The starting design is a nanobody that sits against a copper-binding protein from Leptospirillum, holding on mainly through its CDR2 and CDR3 loops.

Target sequence: MAGVLGMVLSGTLALADDMGGGMGDMNGMSNMSSGMGSSSSSPAVGHGKGVVKSLDTKAGTVTITHGPIKEFGWKGMTMAFSVKHRSFLSSLKKGEQVQFDVIQDNNGPVITKIEERP

Starting nanobody: QVQLVESVGGLVQPGDSLRLSCAASGPGFSLYNFAWFRQVPGKEREFVSHINRGGLPAYADSVEGRFTISRDSAKRTVYLQMNTLAPEDTAAYYCAATRRPVRKPLSPASYDSWGQGTLVTVSS

Structure prediction before any mutation:
Amino acid sequence: MAGVLGMVLSGTLALADDMGGGMGDMNGMSNMSSGMGSSSSSPAVGHGKGVVKSLDTKAGTVTITHGPIKEFGWKGMTMAFSVKHRSFLSSLKKGEQVQFDVIQDNNGPVITKIEERP
Amino acid sequence: QVQLVESVGGLVQPGDSLRLSCAASGPGFSLYNFAWFRQVPGKEREFVSHINRGGLPAYADSVEGRFTISRDSAKRTVYLQMNTLAPEDTAAYYCAATRRPVRKPLSPASYDSWGQGTLVTVSS
């Protein structure tokens, strides 16, 4: 049991660091927490909304000033995101209002879906 | 086990610029995520900026457009360029770091190494 719980310690601060937040990692994925020992860190999808501040098509990134992302317990901020597919960037423009899906991978947040909002 | 030392801050006038540096000693600089936090006495530490190990920045709304975070692997140093300083930016500024993935960049609990802090005063 001790060796398996090493991953539990790596996630311990996530449960205590936000008021009422941090629940997104547990939706649907925690149904096997007692079973196979599957990772409790399975990617959760965050849902964000914001305004495009800049694009870097060579780096494959977009900088967005966004509101809260409840699944991650994030408050609003301005953050550079990698995009899963560089083609997402060709349809975006600075100043556009967007909505997006994001996952947190070991190297940072990655946008998996992004589209203009009316 | 990274050791973090912030540059000397200072007393500046509103509208001035100031560049803070955070020298990171110890192995594995490229594996660390870094952040700047600030604290006014009697208040909790407030998130200012984050830069992950891939060089992607994030900023609190209160500093976006005025502050720029960067990292320099050759010098093992993280910078915070602070432009258009205002009296509300007066605080002790802290460099923070962690080698673990940062899931809540705004939370001080995400970071396990901290500098001693440096005072920036913007006169009013």

Numbering runs sequentially along each chain, with no antibody scheme. All structures here are predicted, and every effect comes from a computed assessment of the interface, not from measurement.

In CDR2, the binder's Pro57 and Tyr59 form backbone hydrogen bonds with Ala80 and Thr78 in a target strand. Nearby, framework residue Glu64 makes a salt bridge to the target's Lys53. CDR3 lies against the target's Trp74, Lys75, Met77, Gln104 and Asn106. Each variant is compared with the incumbent, the best design so far.

What happens with valine in place of the binder's Leu56, in CDR2? Predicted affinity falls sharply. Leucine rests against the target's Thr61 and Ala80, whereas the variant cannot be placed reliably. The shorter valine may fail to reach that surface.

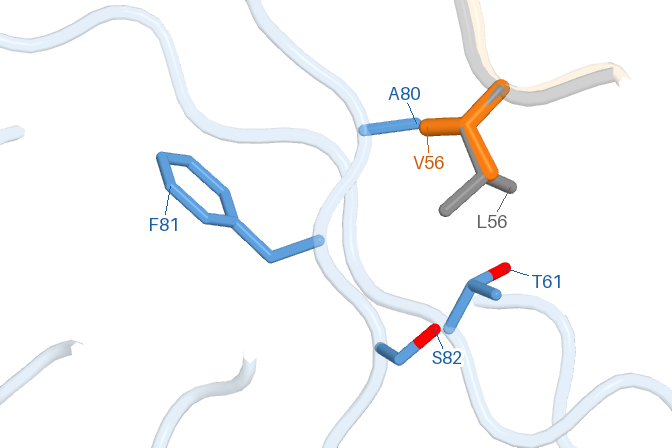
Valine (orange) in place of Leu56 (gray), overlaid on the earlier pose, with the target's Thr61, Ala80, Phe81 and Ser82 in blue. The close-ups each come from a single predicted structure, whose polar contacts are dashed; the description keeps to bonds found in a majority of the models.

And with tryptophan in place of Leu56? The modelled interface deteriorates badly. No dependable pose replaces the leucine's fit against the target's Thr61 and Ala80. With both a smaller and a larger hydrophobic residue failing, shape probably matters here.

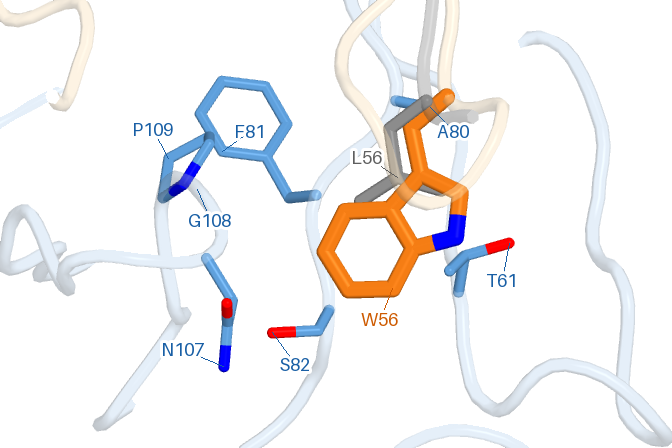
Tryptophan in place of Leu56, near the target's Thr61, Ala80, Ser82 and Asn107.

How does leucine fare in place of Ser110, in the binder's CDR3? It is predicted to weaken binding greatly, leaving the pose uncertain. Serine has no consistent contact with the target, so the contacts do not explain the loss.

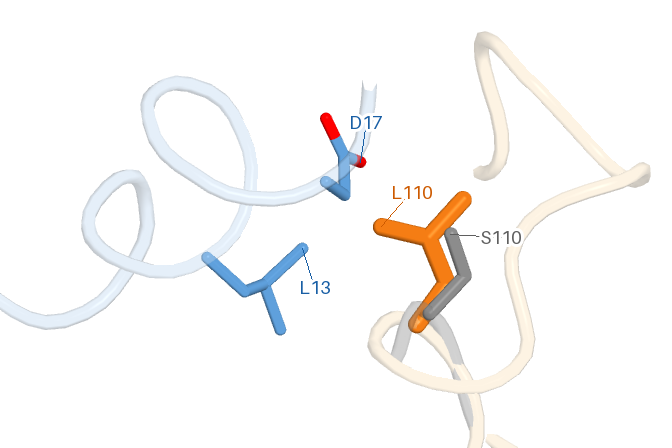
Leucine in place of Ser110, overlaid on the earlier pose, with the target's Leu13 and Asp17.

What does tyrosine do in place of Lys104, in the binder's CDR3? Predicted affinity is about the same. Lysine only grazes the target's Phe72 and Trp74, while tyrosine settles against Phe72. The aromatic contact brings no evident gain, and lysine stays.

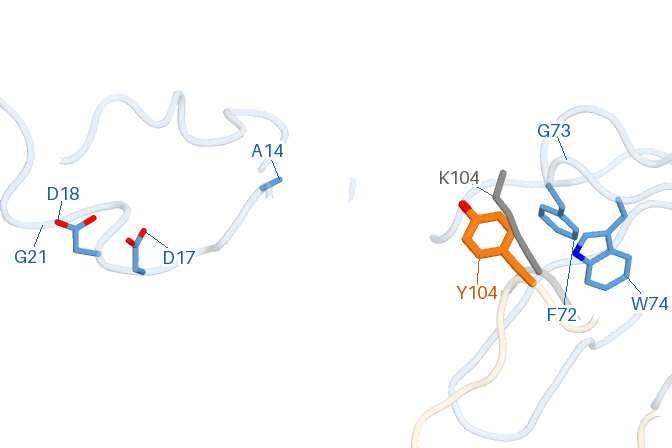
Tyrosine in place of Lys104, with target residues including Phe72, Gly73 and Trp74.

What follows from asparagine in place of Ala58, in the binder's CDR2? The modelled interaction gets much weaker. Alanine's methyl group lies against the target's Met79, and the variant has no trustworthy pose. A larger, polar group probably suits this nonpolar contact poorly.

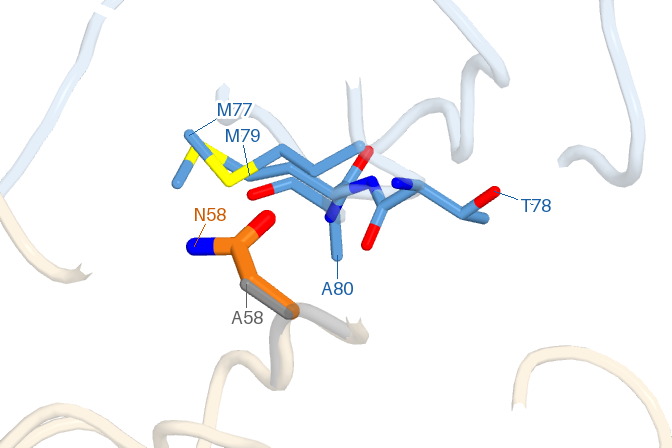
Asparagine in place of Ala58, overlaid on the earlier pose, beside the target's Met77 through Ala80.

What about lysine in place of Pro101, in the binder's CDR3? Predicted affinity drops steeply. Proline leans on the target's Asn106, but with lysine the placement becomes doubtful. A charged group may be hard to accommodate here.

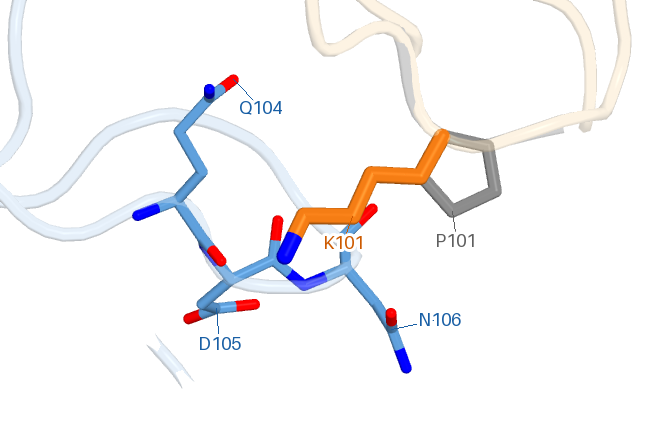
Lysine in place of Pro101, overlaid on the earlier pose, with the target's Gln104, Asp105 and Asn106.

And methionine in place of Pro101? The modelled interface improves, and this variant becomes the incumbent. Where proline meets only the target's Asn106, methionine extends across Gln104, Asp105 and Asn106. A flexible, uncharged chain seems to cover more of this surface without the cost of burying a charge.

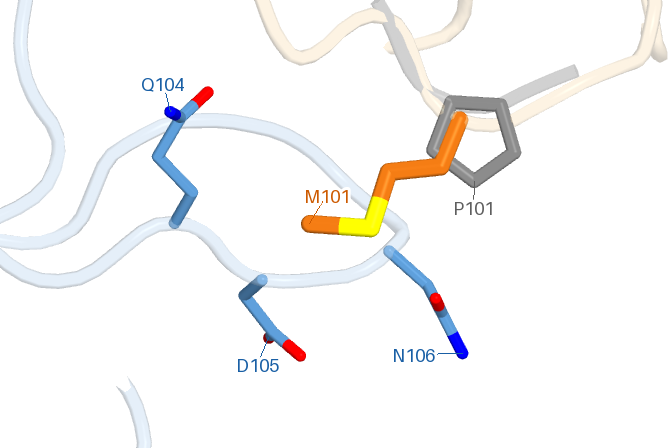
Methionine in place of Pro101, beside the target's Gln104, Asp105 and Asn106.

How does histidine do in place of Asn33, in the binder's CDR1? The modelled interaction is essentially unchanged. Asparagine makes no lasting contact, and histidine merely brushes the target's Asn106, apparently too lightly to matter. Asparagine is kept.

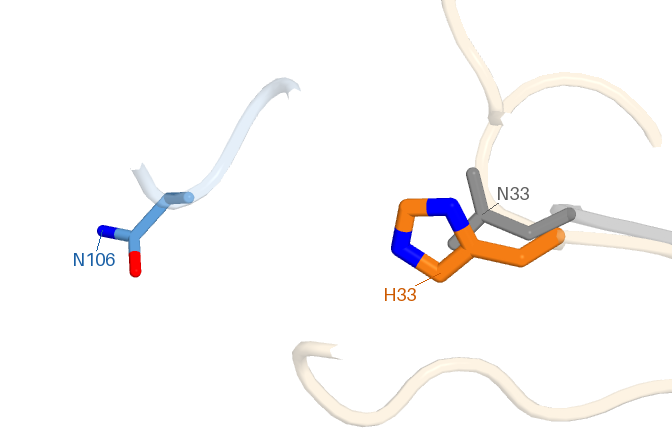
Histidine in place of Asn33, with the target's Asn106.

What comes of proline in place of the binder's Leu56? Predicted affinity is far lower, and no reliable pose emerges. Proline lacks leucine's reach toward the target's Thr61 and Ala80, and it constrains the backbone. Like valine and tryptophan, it points to a need for leucine's particular shape.

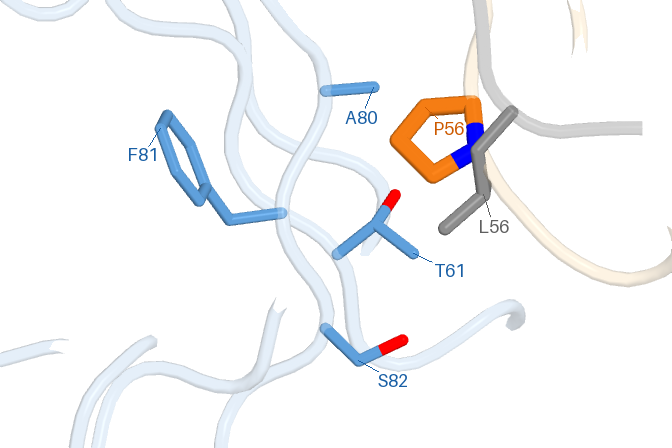
Proline in place of Leu56, overlaid on the earlier pose, with the target's Thr61, Ala80, Phe81 and Ser82.

What is the effect of tryptophan in place of Tyr59, in the binder's CDR2? Predicted affinity holds about level, so tyrosine remains. The backbone hydrogen bond to the target's Thr78 persists, and the larger ring adds contact with Thr63 and Thr78. Meanwhile the binder's Glu64 trades its packing against Thr78 for a hydrogen bond. The preserved backbone bond may matter more than these adjustments.

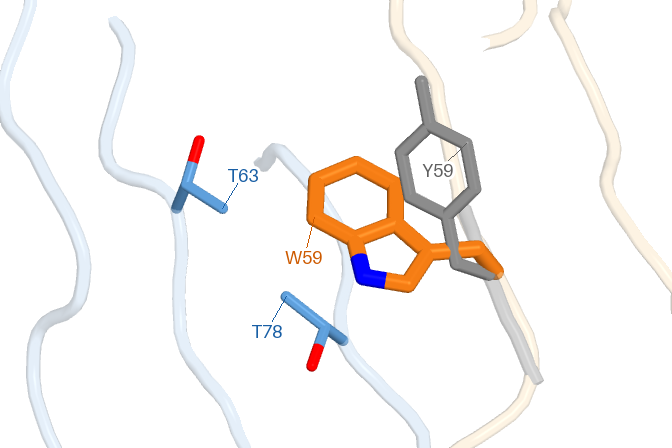
Tryptophan in place of Tyr59, with the old binder overlaid on the new pose, beside the target's Thr63 and Thr78.

What happens with arginine in place of the binder's Met101? The modelled interface deteriorates severely. Methionine's spread over the target's Gln104, Asp105 and Asn106 gives way to an uncertain pose. Arginine and lysine are both long, like methionine, so their positive charge is the likely trouble, even with the target's aspartate nearby.

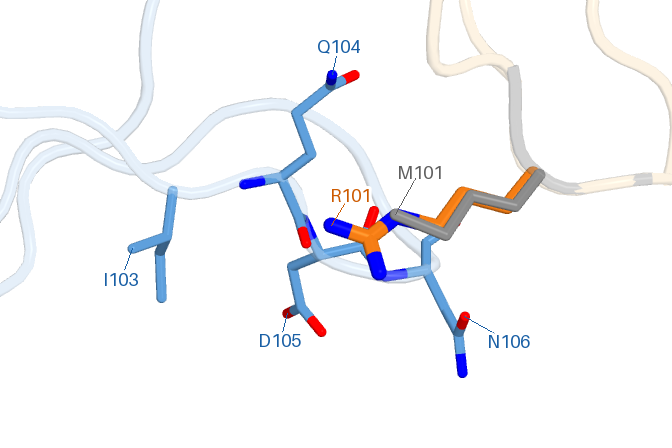
Arginine in place of Met101, overlaid on the earlier pose, with the target's Ile103 through Asn106.

How does asparagine fare in place of Arg53, in the binder's CDR2? The modelled interaction gets far weaker, and the binder cannot be positioned with confidence. Arginine only skims the target's Asn106 and Asn107, too little contact to account for so large a loss.

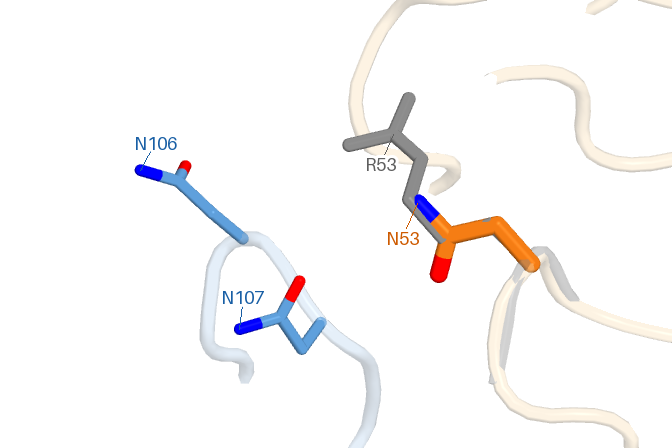
Asparagine in place of Arg53, overlaid on the earlier pose, with the target's Asn106 and Asn107.

What about serine in place of Pro57, in the binder's CDR2? This replacement is predicted to weaken binding. Serine keeps the backbone hydrogen bond to the target's Ala80 but loses proline's packing against that residue. The ring probably contributes nonpolar contact and may also steady the backbone.

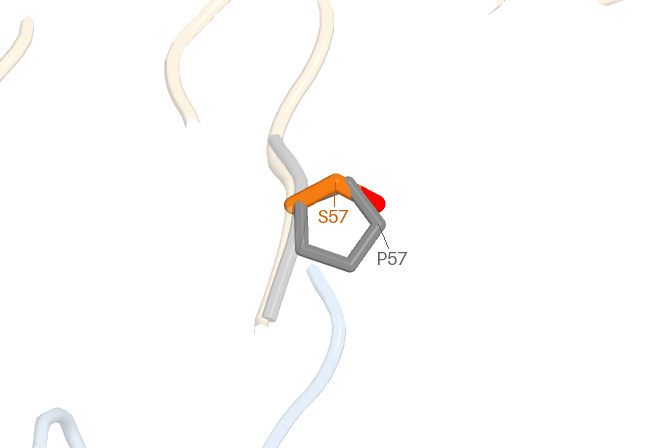
Serine in place of Pro57, with the old binder overlaid on the new pose and no target residue near enough to draw.

What does valine do in place of Gly54, in the binder's CDR2? Predicted affinity rises, making this the new incumbent. Glycine has no steady contact, whereas valine sits against the target's Asn107, whose backbone already hydrogen-bonds to the binder's Asn52. The added side chain plausibly fills unused space beside that bond.

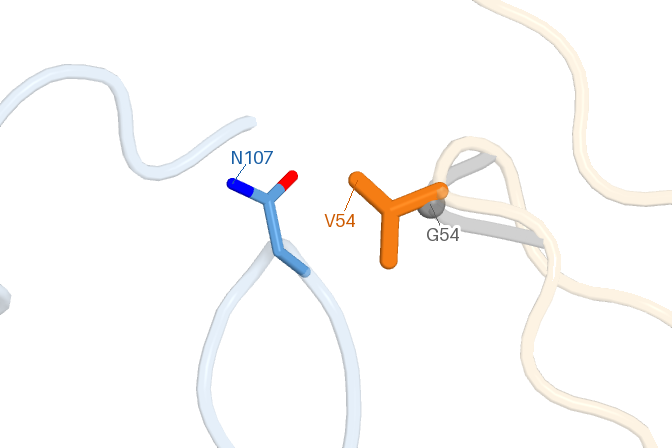
Valine in place of Gly54, with the old binder overlaid on the new pose, beside the target's Asn107.

What follows from leucine in place of Arg103, in the binder's CDR3? The modelled interface is much as before, and arginine is retained. Both residues use their backbone to hydrogen-bond with the target's Trp74 and Gln104, and leucine also rests against Gln104. The main chain appears to do the work, with the charge dispensable.

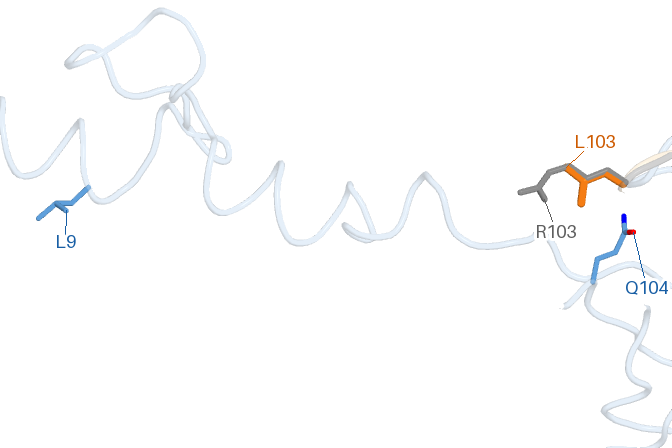
Leucine in place of Arg103, with the target's Leu9 and Gln104.

How does glutamine do in place of Leu106, in the binder's CDR3? It is predicted to strengthen binding, and the variant takes over as incumbent. Glutamine keeps leucine's contact with the target's Lys75 and Met77 and adds hydrogen bonds to the backbone of Lys75 and Gly76. Its amide seems well matched to the exposed main chain of this loop.

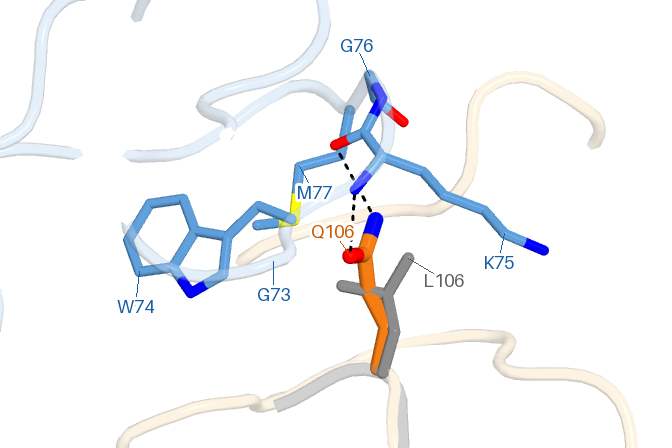
Glutamine in place of Leu106, beside the target's Gly73 through Met77.

What is the effect of phenylalanine in place of the binder's Tyr59? Predicted affinity hardly moves, and tyrosine stays. The backbone hydrogen bond to the target's Thr78 survives removal of the hydroxyl. As with tryptophan, the choice of aromatic ring seems to matter little.

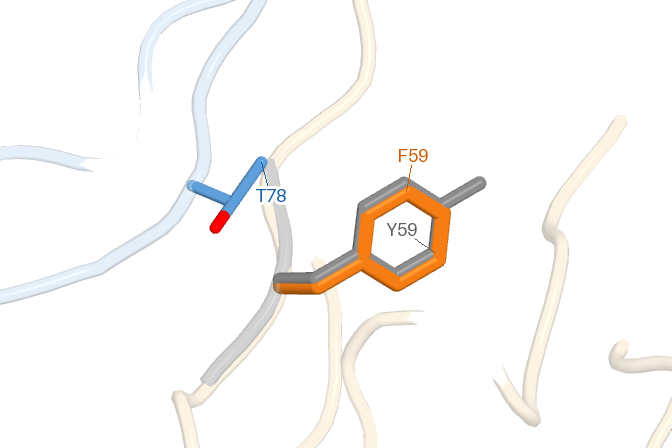
Phenylalanine in place of Tyr59, with the old binder overlaid on the new pose, beside the target's Thr78.

What happens with serine in place of the binder's Ala58? Predicted affinity is much lower. Alanine's contact with the target's Met79 gives way to an unreliable pose, although serine adds only a hydroxyl. Together with asparagine, this suggests a snug site that tolerates polar groups poorly.

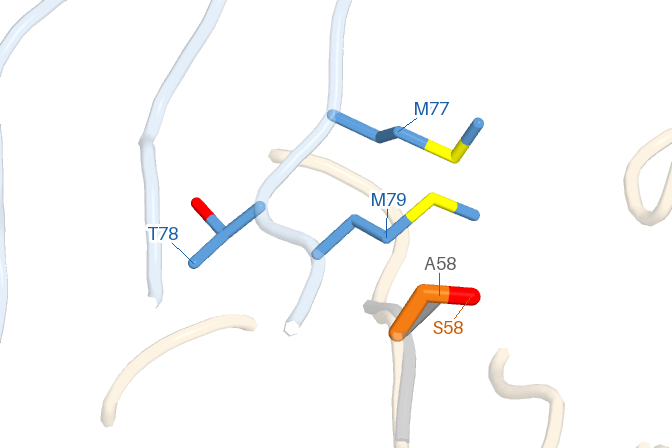
Serine in place of Ala58, overlaid on the earlier pose, with the target's Met77, Thr78 and Met79.

The best design overall carries methionine in place of Pro101, valine in place of Gly54 and glutamine in place of Leu106. Its predicted affinity is far higher than the starting design's, and its interface is modelled with confidence.

Final nanobody: QVQLVESVGGLVQPGDSLRLSCAASGPGFSLYNFAWFRQVPGKEREFVSHINRVGLPAYADSVEGRFTISRDSAKRTVYLQMNTLAPEDTAAYYCAATRRMVRKPQSPASYDSWGQGTLVTVSS

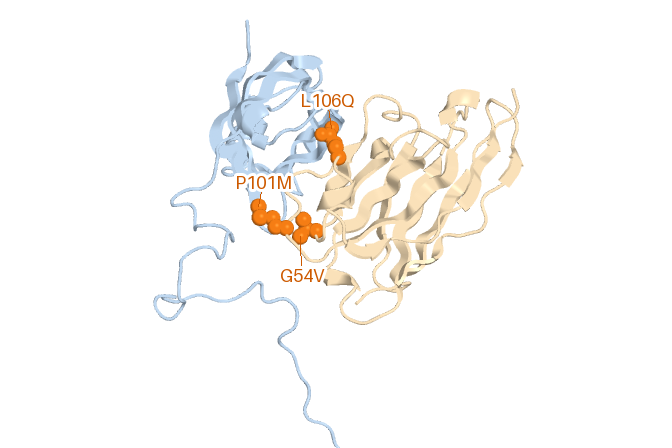
The whole final complex, with the target pale blue, the binder pale orange and the side chains that differ from the start as orange spheres.

Along the target's strand from Thr78 to Ala80, the predictions favor a closely fitted CDR2: leucine at 56 and proline at 57 against Ala80, alanine at 58 against Met79, and backbone hydrogen bonds from 57 and 59. Any of the three aromatics tried serves at binder position 59, and the binder's Glu64 keeps its salt bridge to the target's Lys53.

Around the target's Gln104 to Asn107, they favor uncharged packing from the binder's Met101 and Val54, alongside the hydrogen bond from its Asn52. At the target's Trp74 to Met77, they favor backbone bonding from binder position 103, the binder's Pro105 against Trp74, and a glutamine at 106 that both packs and hydrogen-bonds.

On the binder, the predictions argue against reshaping Leu56, removing the ring of Pro57, putting polar groups at 58 or placing positive charge at 101. They also favor keeping the binder's Arg53 and Ser110, whose replacements are costly although the residues themselves make little or no contact with the target.